# Mutating a minibinder against an Actinomycetes protein

The target was a low-complexity protein from Actinomycetes, possibly one domain of a longer chain.

Target sequence: MHVLAERPPAGDELVLDLSRTDLRGLTPGTGRSEFADADFRESDLSGADLSHANLAGADLDGAVLRTTDLSDASLLAAGLAGAVLSDALLTAANLTSADLESARLGGADLSGTYLNSTVLEKAVLQDANLTGAYLRSADLEDADLSGARLNSAELTLADLTGADLTGADLTGADLTGAILTDARLEGAKLDGVRGLSPSQR

The starting minibinder, 81 residues long: QRLRVGGDFILRTINPMPPISVVITARTPEDARKLAEYIRENGWGVKSISASGRDIRAVLYDQDAFDYTIMLIKKWRRLNR

The target's site was made of loops, with small residues such as Ala77, Thr96, Ser97 and Ser117 lying among hydrophobic Leu76 and Val119, acidic Asp37, Asp99, Glu101 and Asp139, and basic Arg136. The binder met it with its first strand and second helix.

All structures and outcomes here came from computation rather than measurement, and real binding may differ. Each trial was compared with the baseline, the best design up to that point.

## Trial 1: I10L, D64R, K74D

Binder Ile10, on the second strand, grazed target Glu13. On the helix, Asp64 formed a salt bridge with target Arg136, while Lys74 hydrogen-bonded to the backbone of target Ala77 and lay against Asp99.

The trio was predicted to be deleterious, and no reliable pose emerged. Both charge reversals would put like charges together, a plausible but untested cause.

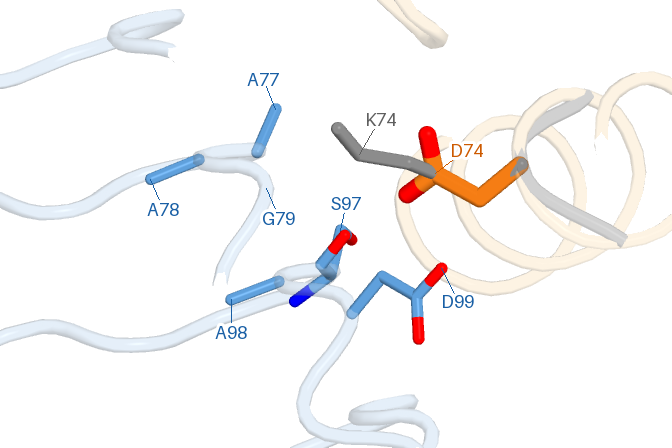
K74D laid onto the earlier pose, with the old side chain gray, the new one orange, and target residues including Ala77 and Asp99 blue. Only one of the repeated predictions is pictured each time, with dashes for its possible hydrogen bonds; a bond that most other predictions lack is treated as absent in the text.

## Trial 2: L3P, R4S, M71I

On the binder's first strand, Leu3 rested on target Ala56, Leu76 and Ala77, and Arg4 on Asp37. The helix's Met71 covered target Ser117 and Val119.

This variant was predicted to bind more weakly and could not be placed with confidence. Proline may have disturbed the strand, though any of the mutations could have contributed.

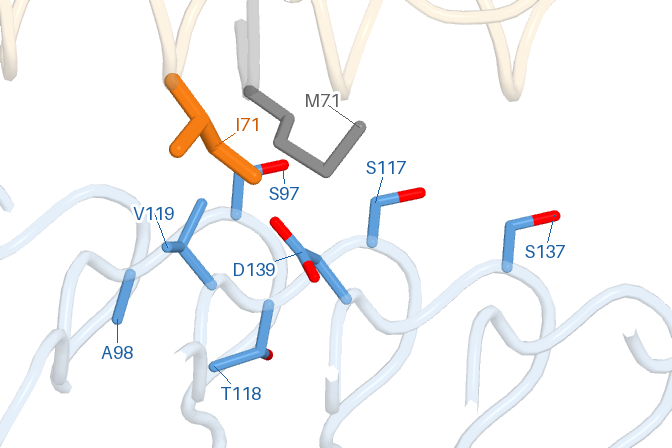
M71I beside target Ser117 and Val119.

## Trial 3: R4N, D67T, I70S

Binder Arg4 touched target Asp37. Along the helix, Asp67 contacted target Thr96 and made a backbone hydrogen bond with Ser97, which Ile70 also touched.

These mutations were expected to hurt. The pose became uncertain, perhaps because shortening Arg4 and Ile70 removed contact surface.

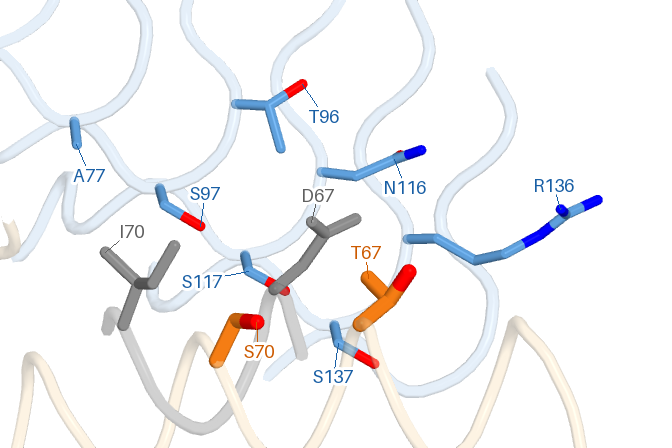
D67T and I70S near target Thr96 and Ser97.

## Trial 4: M17R, D67N, K74F

Binder Met17 sat in a loop without a stable target contact. Asp67 met target Thr96 and Ser97, and Lys74 met Ala77 and Asp99.

The combination was predicted to be highly beneficial and became the baseline. Arg17 made no lasting contact, Asn67 kept its predecessor's interactions, and Phe74 traded a hydrogen bond for packing across target Ala77, Gly79, Ala98 and Asp99. Broader coverage may have helped, as may less negative charge facing an acidic site, but the credit could not be divided.

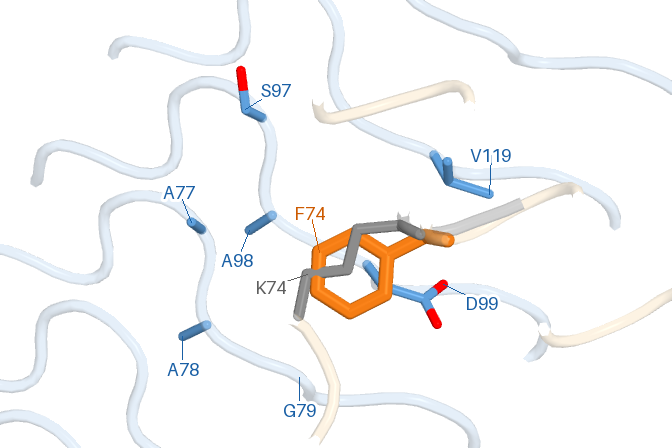
K74F among target Ala77, Gly79, Ala98 and Asp99.

## Trial 5: D64V, M71A

Binder Asp64 paired with target Arg136, and Met71 lay over Ser117 and Val119.

Much weaker binding was predicted. Val64 had no stable partner and Ala71 scarcely reached the target, although binder Lys75 gained packing against target Asp139. Losing a salt bridge and hydrophobic cover together probably explained the cost.

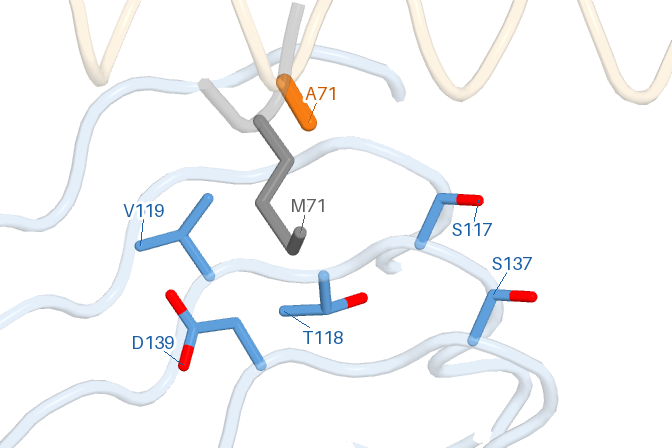
M71A opposite target Ser117 and Val119.

## Trial 6: K75R

Lys75, on the binder's helix, formed a salt bridge with target Asp139.

The swap was predicted to be harmful. Arg75 only brushed target Val119 and Asp139, and a new bridge from binder Arg78 to target Glu121 did not compensate. Despite its matching charge, arginine's broader tip apparently fitted less well.

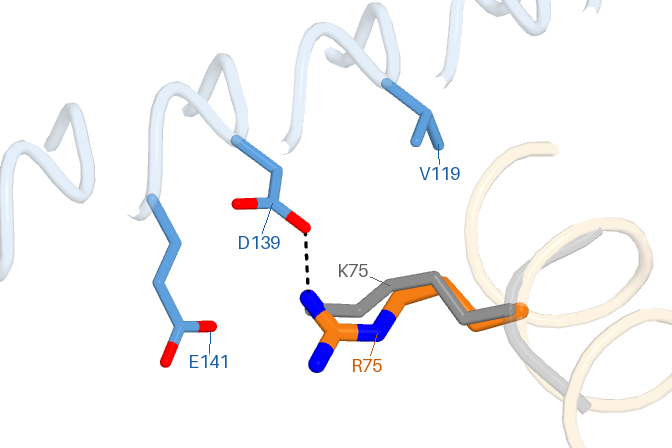
K75R near target Val119 and Asp139.

## Trial 7: L3V, D64K, F74Y

Binder Leu3 touched target Ala56 and Leu76, Asp64 bridged to Arg136, and Phe74 covered Ala77, Gly79, Ala98 and Asp99.

The set was predicted to be strongly deleterious, leaving no dependable pose. Lys64 may have repelled target Arg136, but the shorter valine and the added hydroxyl were not tested separately.

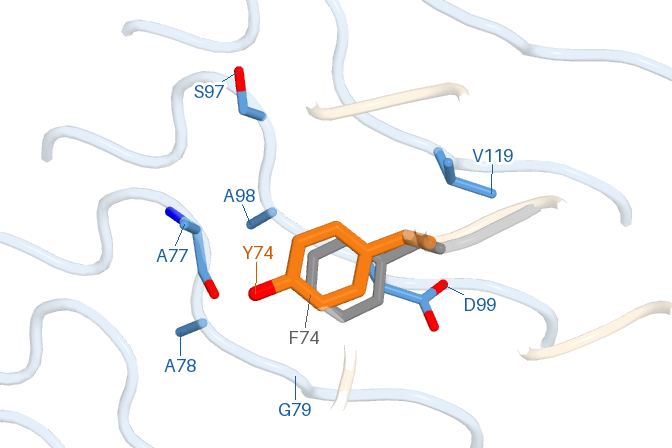
F74Y laid onto the earlier pose, near target Ala77, Gly79, Ala98 and Asp99.

## Trial 8: Y68K, I70V, R78L

On the binder's helix, Tyr68 leaned on target Ser137 and Ile70 on Ser97, while Arg78 formed salt bridges with Asp99 and Glu101.

Together the mutations were expected to hurt badly, and the binder's position became unclear. Leucine cannot pair with carboxylates, which offered one explanation; lost packing at 68 or 70 offered another.

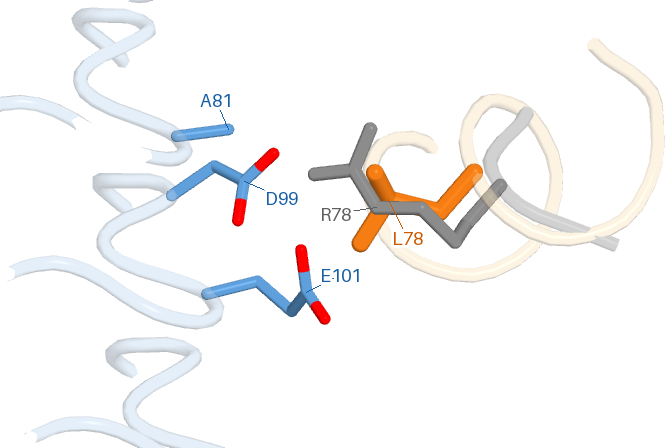
R78L laid onto the earlier pose, near target Asp99 and Glu101.

## Trial 9: F74V

The ring of binder Phe74 spanned target Ala77, Gly79, Ala98 and Asp99.

With valine there, the design was predicted to bind more weakly. Val74 touched only target Asp99, while binder Arg78 gained a bridge to target Glu121. This single mutation suggested that a short side chain could not reach enough of the patch.

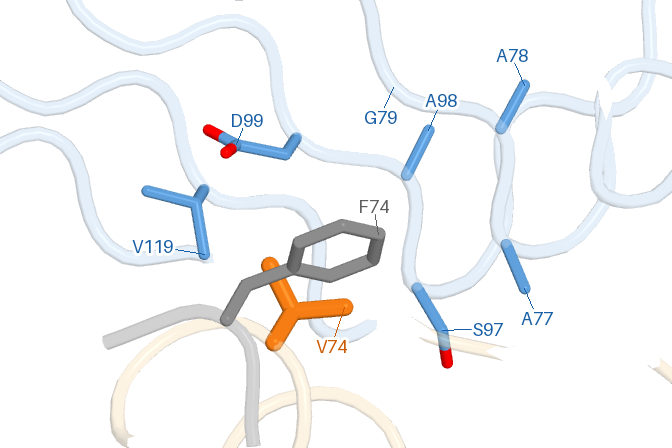
F74V facing target Ala77, Gly79, Ala98 and Asp99.

## Trial 10: W44R

Trp44 lay in a binder loop, with no persistent target contact.

Arginine was predicted to be helpful, and this variant became the baseline. Arg44 made no persistent contact either, so contacts did not explain the gain. Long-range attraction to the acidic target was one possibility.

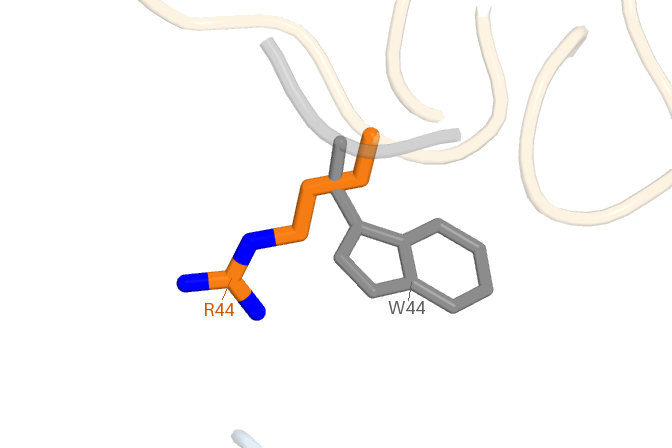
W44R, with no target residue close enough to draw.

## Trial 11: P18E

Pro18, in a binder loop, had no regular partner on the target.

The mutation was predicted to be neutral and was not kept. Glu18 also stayed clear of the interface, which probably explained the tolerance.

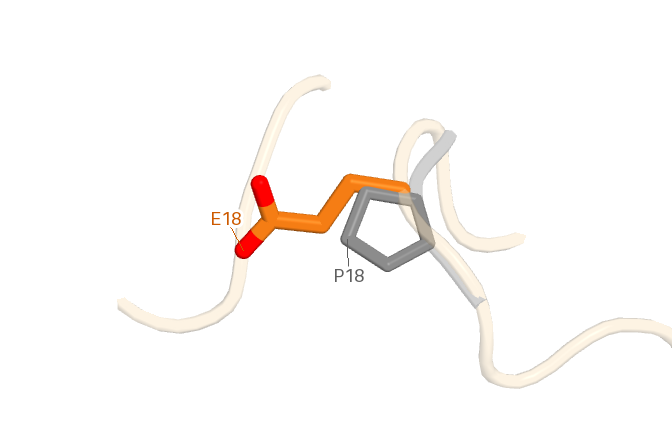
P18E, with no target residue near enough to show.

## Trial 12: D64E, N67P, M71F

Binder Asp64 paired with target Arg136, Asn67 met Thr96 and Ser97, and Met71 rested on Ser117 and Val119.

This variant was predicted to bind far more weakly. Yet those contacts all survived, Phe71 also reached target Asp139, and binder Arg2 and Lys75 gained bridges to target Asp12 and Glu121, respectively. The contacts did not account for the loss; proline may have strained the helix.

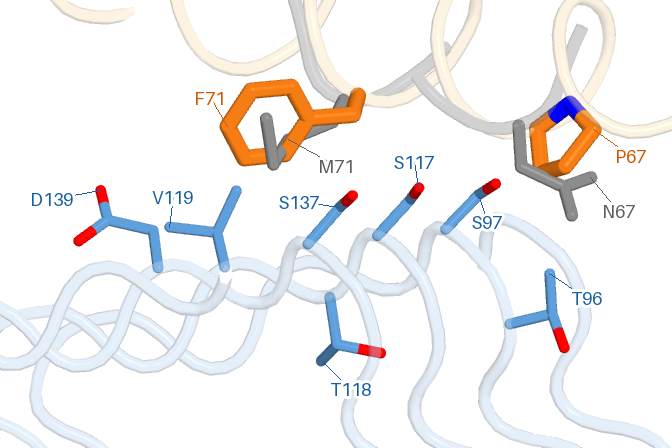
M71F and N67P near target Thr96, Ser97, Ser117 and Val119.

## Trial 13: L3R

Leu3, on the binder's first strand, nestled against target Ala56 and Leu76.

The mutation was predicted to be deleterious. Arg3 left both partners and touched target Gly57 instead, suggesting that this nonpolar patch suited a hydrophobic side chain better than a charged one.

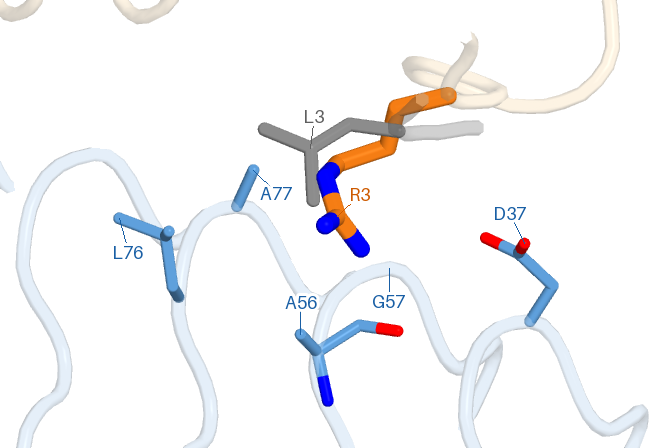
L3R beside target Ala56, Gly57 and Leu76.

## Trial 14: R2K

Arg2, on the same binder strand, formed a salt bridge with target Asp37.

Lysine was predicted to be harmless but no improvement, so the baseline stood. Lys2 only skimmed target Asp12, Glu13 and Asp37, implying that the bridge mattered little, at least while the positive charge remained.

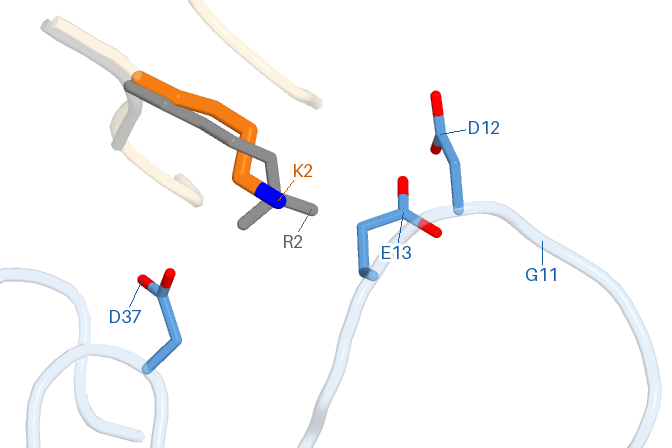
R2K near target Asp12, Glu13 and Asp37.

## Trial 15: F66V, F74Q

On the binder's helix, Phe66 had no consistent target contact, while Phe74 lay against target Ala77, Gly79 and Asp99.

The pair was predicted to bind more tightly and was kept. Val66 remained out of contact. Gln74 hydrogen-bonded to the backbones of target Ala77 and Ser97 and still touched Asp99, although binder Arg4 lost a backbone hydrogen bond with target Asp37. Glutamine's amide plausibly suited the exposed loop backbone, but F66V may have contributed too.

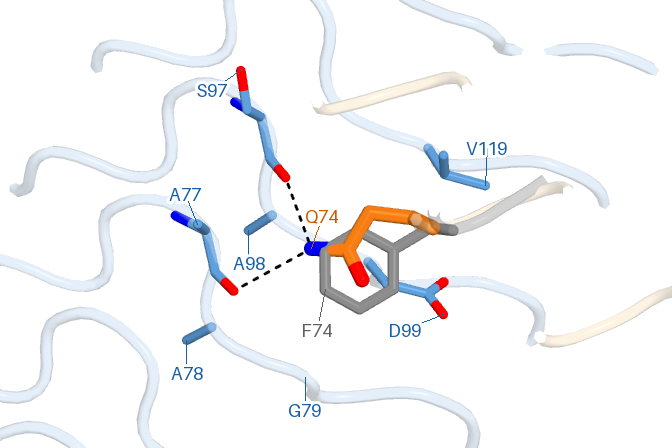
F74Q among target Ala77, Ser97 and Asp99.

## The final design

The best design came from trial 15 and carried M17R, W44R, F66V, D67N and K74Q. It was predicted to bind far more tightly than the start, with a confidently modelled interface.

Final sequence: QRLRVGGDFILRTINPRPPISVVITARTPEDARKLAEYIRENGRGVKSISASGRDIRAVLYDQDAVNYTIMLIQKWRRLNR

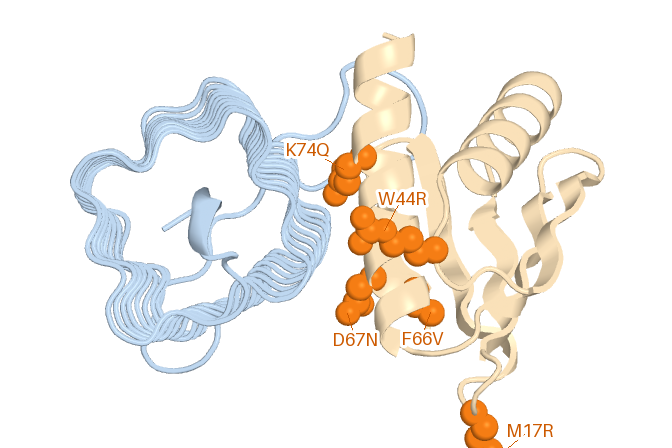
The final complex, with the target pale blue, the binder pale orange, and side chains that differ from the start as orange spheres.

## What this target wants

The predictions favored a helix lying across the target's loops, with glutamine at binder position 74 reaching the backbones of target Ala77 and Ser97. Phenylalanine also served there. Around it, the favored design placed binder Asn67 and Ile70 at target Ser97, Tyr68 at Ser137, and Met71 over Ser117 and Val119, though these were never varied alone. On the strand, hydrophobic Leu3 covered target Leu76 and Ala77.

The favored charges were complementary: binder Asp64 opposite target Arg136, Lys75 opposite Asp139, Arg77 between Asp61 and Asp99, and Arg78 at Asp99. Away from the interface, arginine was preferred to tryptophan at binder position 44.

The clearest choices to avoid, by these predictions, were arginine at binder positions 3 and 75 and valine at 74. Positive charge at 64, proline at 3 or 67, alanine at 71 and leucine at 78 also looked unfavorable, but only in combinations that left their individual effects uncertain.